Scientist: The target is an archaeal B3/B4 tRNA-binding domain-containing protein: MQFVIDNSILAKFPEVKIGVLVAKNIDNSGSDAKLTSELRSVEEDVRSKLDVQTLVDNSKISDWRKAYSAFGSKPKTYKNSVEALIRRVLKGDELPDINKIVNIYNLISLKHILPAGGDDIDKVDGDVTLTIAKGGENFTLLGSLQEEVADEGEVIYQDNKEVLCRRWNWRECDKTKMTVETKNVCIVLEALESTTKEELSVALEELKEKVETFCKGETETFFLDKEKNKINF

The starting binder is a nanobody: QLQLVESGGGLVQAGGSLRLSCTASGSTDEMGWFRQGPGKEREFVASIYSDDGKTYYVDSVKGRFTISRDNAKNTLYLQMNSLKSEDTAVYYCAAAVYYYGDATIHWGKGTRVTVSS

Structure prediction before any mutation:
């Protein structure tokens, strides 16, 4: 399986950096009270350190809002994933206890202020590509009963058959969702100009460590940018 | 648990109009209408997103039905015009709440619409 950042993305966002964790033969069953407690602790840190009134001035959030505008998605309307998570937490919500892998990458996302998400790679058809949509590519939103299509010019993750995520990290598809039966995963951390390679590497190693602790399995990390835009796993 | 309360169903003559309402007990990310006619599977009718207001319709109702919502009241509407006998069904309100990594779909009890010829 390949993971590819298309050259059209690198032309438009030359500072993009993606940390990738591949974890195989994991145990995503059940729940873990220590993991849930860690998630609640990160939520409290967010509430103590960030303010909804000034959130858009945070450099990492501002980077994503600018990127959304650049591909035609108004940031007032479409929230990047980490901004959406932070806004829910600042509103007073606890994030739901979904499954171990999802709880882990939401924890890392909140802690490092980085978009995080992933796919069950047993459900991916062929390769995963980050690219610019031509318009009309099929997408089934997680939990939705109707099909959608990608708009021309938006940034998407797609496999060989359909869209996996709309508007870069806005909404995930149903096909590759993480479940308690999931054994093999690809998780990404996404960074733009304000996040250094070192910062992203720290977050990626913490993600790896938490997956090993709570889910076991065999893990491997990769780093993609304009100098290395493809990996095989 | 998110609660959905539908109203507005009834008997209407072909060519007539009817307006359905559905009130949610909390915030939702997407709301929509499904219907189930006699001896048929439940089918999608229309939906609307809370964030961008984008609407979707099944082809058989385009130009006749209009979906809308009042986000402040958590209320969904379906204006049904030029009703036909094939529009006879139980209409279900549905709401989706999206989380990163999951989604939850909630259903109303349904409201009956009968279109007489």
């Amino acid at each position: 399986m390949q993971f590819v950042i298309d050259n059209s993305i690198l032309a438009k966002f030359p500072e993009v950096k993606i940390g990738v964790l591949v974890a195989k033969n994991i145990d995503n069953s059940g729940s873990d009270a220590k993991l849930t407690s860690e998630l609640r602790s990160v939520e409290e840190d967010v509430r103590s350190k960030l303010d909804v009134q000034t959130l858009v001035d945070n450099s990492k959030i501002s980077d994503w809002r600018k990127a959304y505008s650049a591909f035609g998605s108004k940031p007032k309307t479409y929230k990047n994933s980490v901004e959406a998570l932070i806004r829910r937490v600042l509103k007073g919500d606890e994030l739901p206890d979904i499954n171990k892998i999802v709880n882990i990458y939401n924890l890392i996302s909140l802690k490092h202020i980085l978009p995080a998400g992933g796919d069950d790679i047993d459900k991916v058809d062929g390769d995963v590509t980050l690219t610019i949509a031509k318009g009309g590519e099929n997408f089934t939103l997680l939990g939705s009963l109707q099909e959608e299509v990608a708009d021309e010019g938006e940034v998407i993750y797609q496999d060989n058959k359909e869209v996996l995520c709309r508007r870069w990290n806005w909404r995930e598809c149903d096909k590759t969702k993480m479940t308690v039966e999931t054994k093999n995963v690809c998780i990404v951390l996404e960074a733009l100009e304000s996040t250094t390679k070192e910062e992203l590497s720290v977050a990626l190693e913490e993600l790896k460590e938490k997956v090993e602790t709570f889910c076991k399995g065999e893990t491997e990390t990769f780093f993609l940018d304009k100098e290395k835009n493809k990996i095989n796993f | 648990q998110l609660q959905l309360v539908e109203s507005g169903g009834g008997l209407v003559q072909a060519g007539g109009s009817l307006r359905l309402s559905c009130t949610a007990s909390g915030s939702t990310d997407e709301m929509g209408w499904f219907r189930q006619g006699p001896g048929k599977e439940r089918e999608f009718v229309a939906s609307i997103y809370s964030d961008d207001g984008k609407t979707y319709y099944v082809d058989s109702v385009k130009g006749r039905f209009t979906i809308s919502r009042d986000n402040a009241k958590n209320t969904l509407y379906l204006q049904m015009n030029s009703l036909k006998s094939e529009d006879t069904a139980v209409y279900y309100c549905a709401a989706a709440v999206y989380y990163y990594g999951d989604a939850t779909i909630h259903w109303g009890k349904g409201t009956r619409v009968t279109v007489s010829s």

Numbering each chain sequentially, where does the nanobody sit?

Colleague: It covers the target loop from L141 to E147, the nearby strand residues E148, W170 and R171, and a helix bearing S81, L85 and R88. All structures and binding outcomes here are computed, not measured.

Scientist: Binder E30 hydrogen-bonds to target Q146. What does E30->Q do?

Colleague: It is predicted to improve binding greatly, and this variant becomes the current lead. Q30 keeps the hydrogen bond and rests against target L145. Glutamine has nearly the shape of glutamate, so the likely benefit is removing negative charge beside a stretch of target that includes the acidic E148.

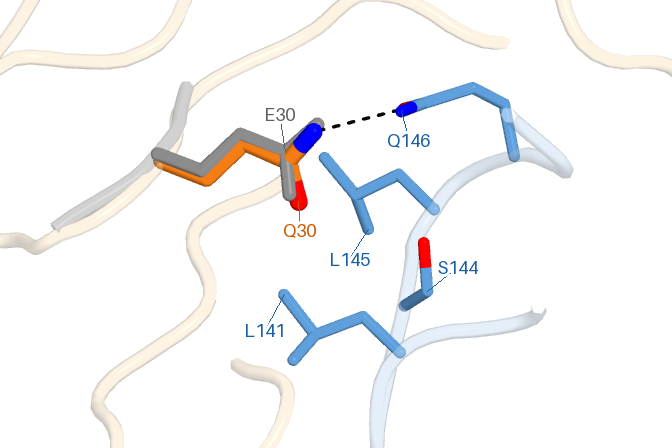
E30->Q, with the old side chain gray, the new one orange, and target L141, S144, L145 and Q146 blue. Here and below, any dashes link polar atoms that lie close in one sampled model; a bond that most other predictions lack is treated as absent in the text.

Scientist: What about Q30->S with D51->Q? Binder Q30 touches target L145 and Q146, while D51 forms a salt bridge with target R171.

Colleague: Together they are predicted to impair binding severely. S30 only grazes Q146, and Q51 hydrogen-bonds to target W170 and R171 without pairing charges. Either the shorter reach or the lost salt bridge could be responsible.

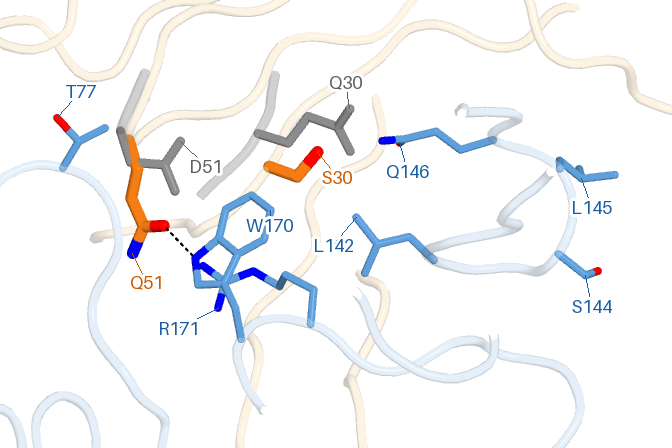
Q30->S and D51->Q, with target L145, Q146, W170 and R171.

Scientist: Binder G101 makes only faint contact with several target residues, including V102, Y105 and E172. How does G101->I fare?

Colleague: This replacement is predicted to impair binding sharply. Isoleucine presses against target Y105, G117, G118 and E172, and contacts shift elsewhere. The binder loop may need glycine's small size or backbone freedom to seat itself.

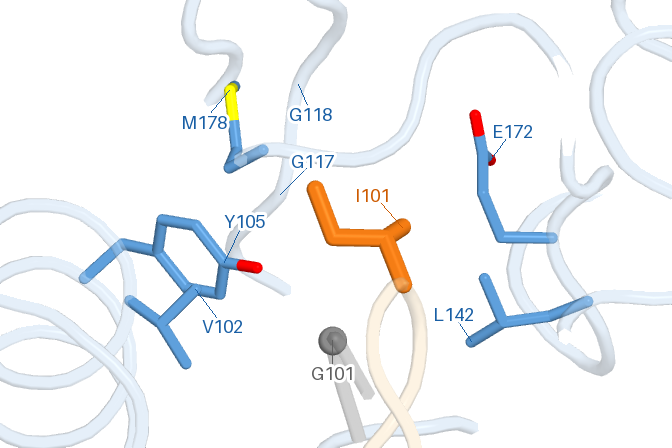
G101->I among target Y105, G117, G118 and E172.

Scientist: In the current lead, Y98 just brushes target R88, L141, L142 and R171. And Y98->R?

Colleague: That is predicted to improve binding, so R98 joins Q30 in the current lead. Its backbone hydrogen-bonds to R88, and it lies along L141 while bonding to the target backbone at L142 and G143. A long side chain tipped with hydrogen-bond donors probably suits this loop's carbonyls.

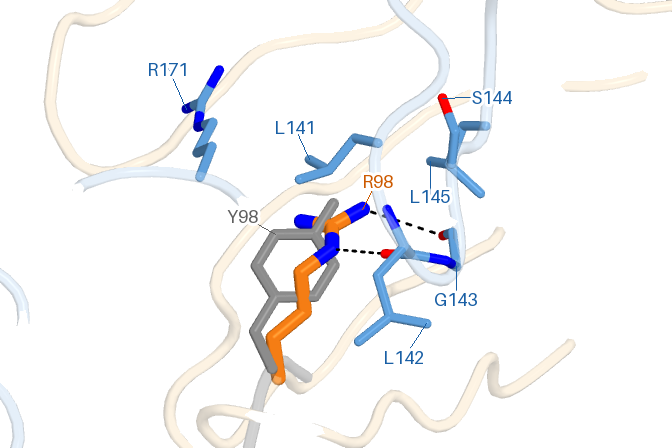
Y98->R beside target L141, L142 and G143.

Scientist: Binder D29 has a salt bridge to target R88, and binder A94 sits against target L145. What follows from D29->I plus A94->V?

Colleague: The pair is predicted to impair binding. I29 finds no lasting contact with the target, while V94 still touches L145. Losing the salt bridge is a plausible cause, though valine's extra bulk could also matter.

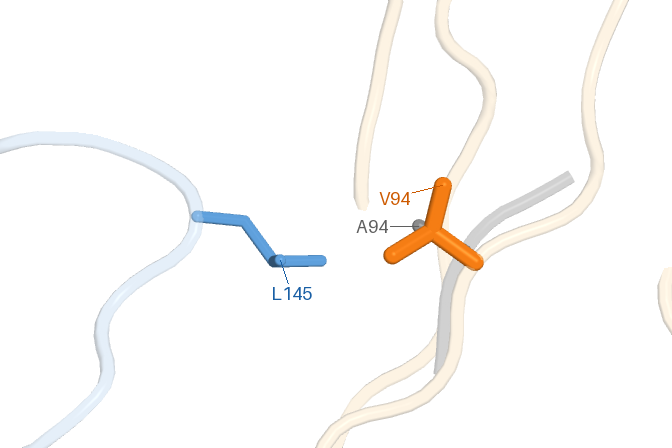
A94->V next to target L145.

Scientist: Consider Q30->E with Y49->R. Binder Q30 meets target L145 and Q146; Y49 leans on target L141 and R171 and hydrogen-bonds to Q146 and E148.

Colleague: This variant is predicted to impair binding by a wide margin. E30 keeps its contacts but restores the negative charge. R49 forms a salt bridge with E148, yet approaches the positive target R166, and binder K54 loses its bridge to target D151. Both new charges may contribute.

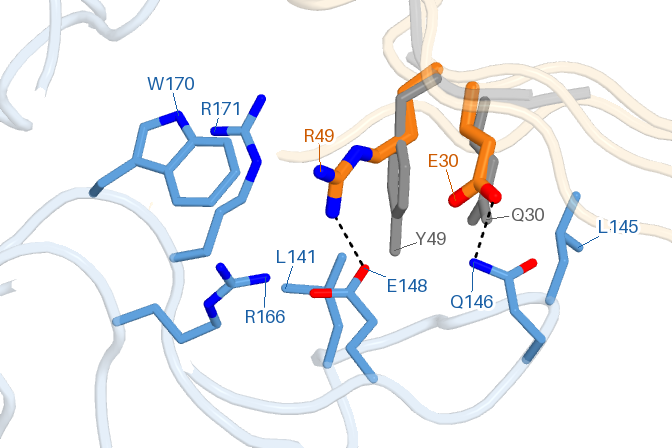
Q30->E and Y49->R, with target L145, Q146, E148 and R166.

Scientist: Binder K54 pairs with target D151. Binder Y100 touches target S81, and its backbone hydrogen-bonds to target N106. What of K54->R with Y100->H?

Colleague: They are predicted to improve binding, and both enter the current lead. R54 keeps the salt bridge, although it lies near the positive target R166 and R167. H100 retains tyrosine's contacts, rests on target Y105, and adds hydrogen bonds to N106 and the backbone of target A116. The smaller polar ring may fit better, but neither replacement can be credited alone.

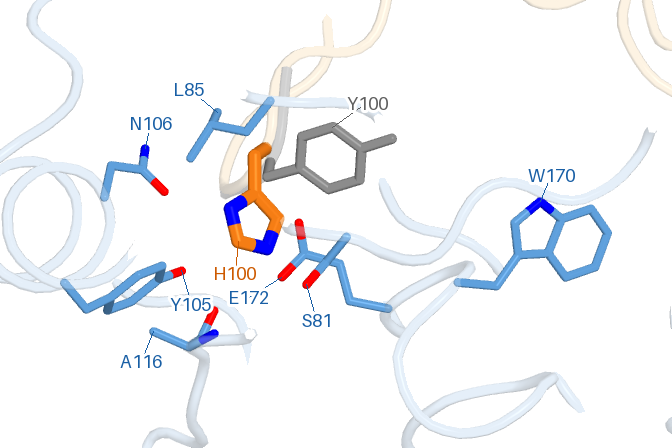
Y100->H among target S81, Y105, N106 and A116.

Scientist: Binder I105 lies against target G143 and L145. How does I105->R compare?

Colleague: It is predicted to impair binding. Arginine hydrogen-bonds to the target backbone at G143 and S144, but the packing disappears, as does binder G101's backbone bond to target E172. The polar contacts apparently do not repay those losses.

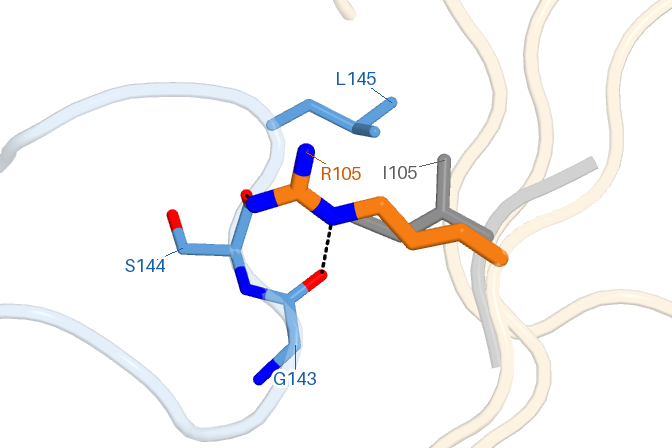
I105->R beside target G143, S144 and L145.

Scientist: And D52->W? Binder D52 both touches and hydrogen-bonds to target Y78.

Colleague: Tryptophan there is predicted to impair binding. It contacts Y78 and target W170 but gives up the hydrogen bond, suggesting that the small polar partner is worth more than added aromatic surface.

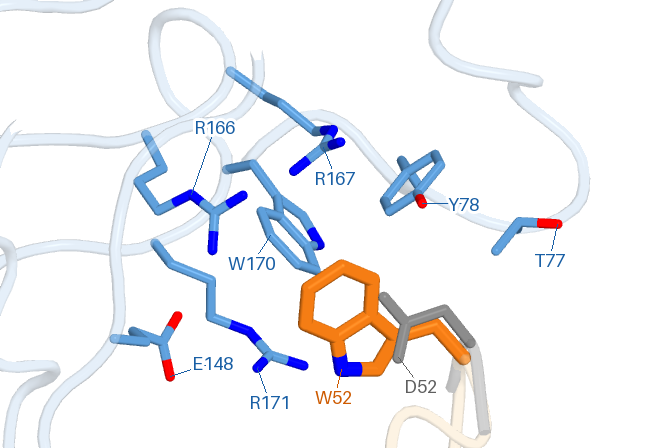
D52->W with target Y78 and W170.

Scientist: Binder R98 engages target R88 and L141 through G143, while binder A103 rests on L142. What happens with R98->K and A103->G?

Colleague: The combination is predicted to impair binding heavily. K98 keeps the loop contacts but loses the backbone bond to R88, and G103 hardly reaches L142. Binder H100 also trades its contacts with target Y105 and A116 for new ones with S81 and L85. Either replacement might unsettle the binder loop.

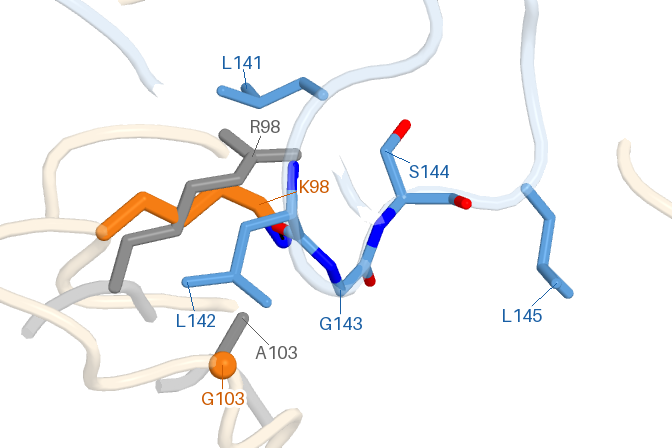
R98->K and A103->G along target L141 through L145.

Scientist: Binder D102 sits against target I98. What does D102->M bring?

Colleague: Predicted binding is essentially unchanged, so the current lead keeps D102. Methionine touches target P96 as well as I98, which suggests some tolerance here but little reward for extra nonpolar contact.

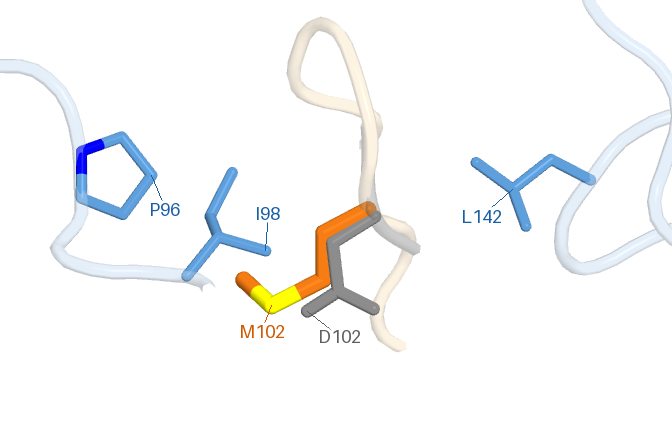
D102->M near target P96, I98 and L142.

Scientist: Binder G101 now hydrogen-bonds through its backbone to target E172. What about G101->Y?

Colleague: The variant is predicted to impair binding. Tyrosine contacts target V102, Y105 and E172 and bonds to the A116 backbone, but the hydrogen bond to E172 goes. Binder H100 loses its Y105 contact and bonds to N106 and A116. As with isoleucine, bulk here seems to disturb other contacts.

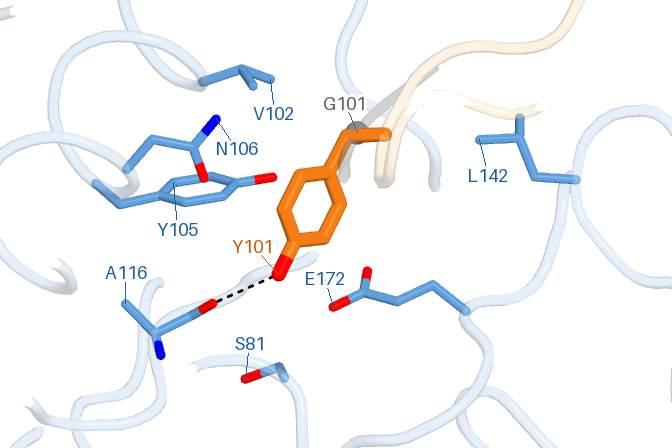
G101->Y among target V102, Y105, A116 and E172.

Scientist: Binder D51 has its salt bridge to target R171. How does D51->E turn out?

Colleague: It is predicted to impair binding. E51 keeps the bridge and adds both packing and a hydrogen bond with target W170, so the contacts do not explain the result.

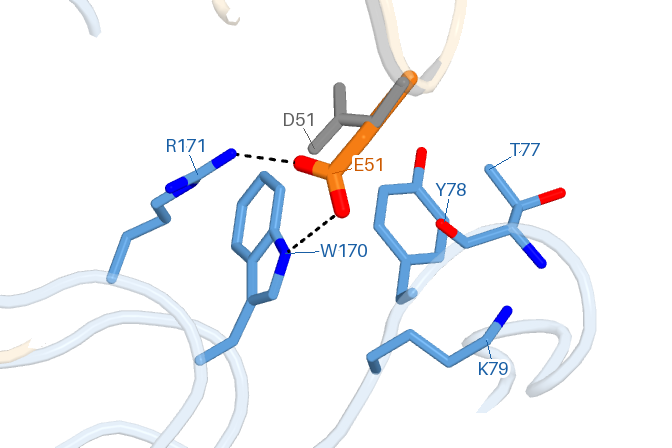
D51->E beside target W170 and R171.

Scientist: Suppose Q30->E comes with Y49->N. Binder Q30 contacts target L145 and Q146, and Y49 rests on target L141 and R171 while hydrogen-bonding to E148.

Colleague: These replacements are predicted to impair binding greatly. E30 stays on L145 but loses its Q146 bond and sits near the negative E148. N49 scarcely reaches target E148 and W170. Charge repulsion and the missing ring probably both play a part.

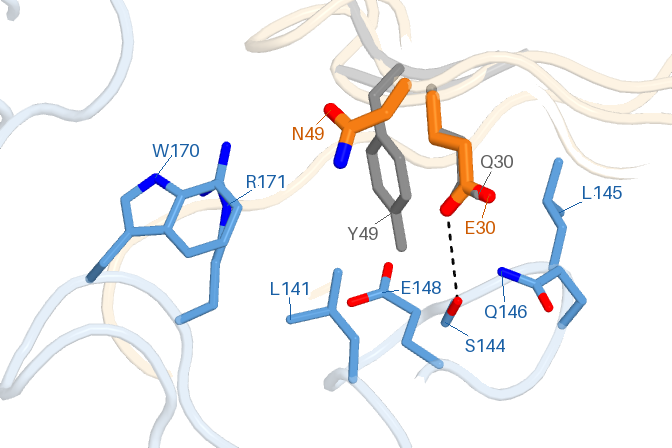
Q30->E and Y49->N, with target L145, Q146, E148 and W170.

Scientist: Which variant ranks highest overall?

Colleague: The one carrying E30->Q, K54->R, Y98->R and Y100->H. Its interface is modelled confidently, and it is predicted to bind far better than the starting nanobody.

Its sequence is: QLQLVESGGGLVQAGGSLRLSCTASGSTDQMGWFRQGPGKEREFVASIYSDDGRTYYVDSVKGRFTISRDNAKNTLYLQMNSLKSEDTAVYYCAAAVRYHGDATIHWGKGTRVTVSS

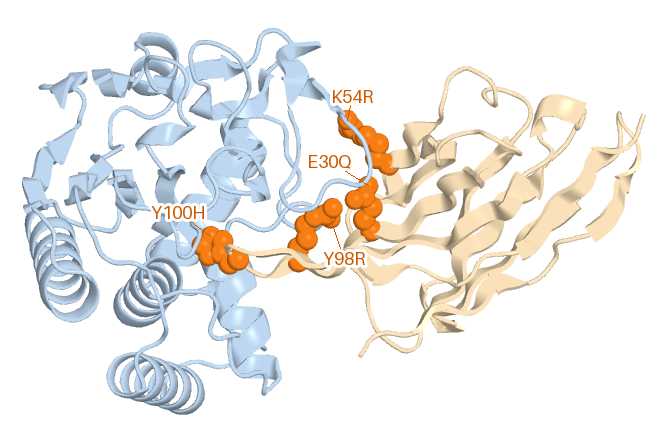
The whole final complex, with the target pale blue, the binder pale orange, and side chains that differ from the start as orange spheres.

Scientist: So what does this target want from a binder?

Colleague: Along the target's L141 to E148 stretch, the predictions favor a neutral amide at binder position 30, arginine at 98 to reach backbone carbonyls, and a nonpolar side chain at 105. Elsewhere they favor short acids at binder 51 and 52, facing target R171 and Y78, and glycine at 101. With less certainty, because the evidence comes from paired replacements, they support an aromatic ring at binder 49, a positive charge at 54, histidine at 100 and alanine at 103.

They disfavor negative charge at binder 30, bulk at 52 or 101, and trading the packing at 105 for hydrogen bonds. Extra contacts alone are a poor guide, since several larger side chains touch more of the target and are still predicted to impair binding.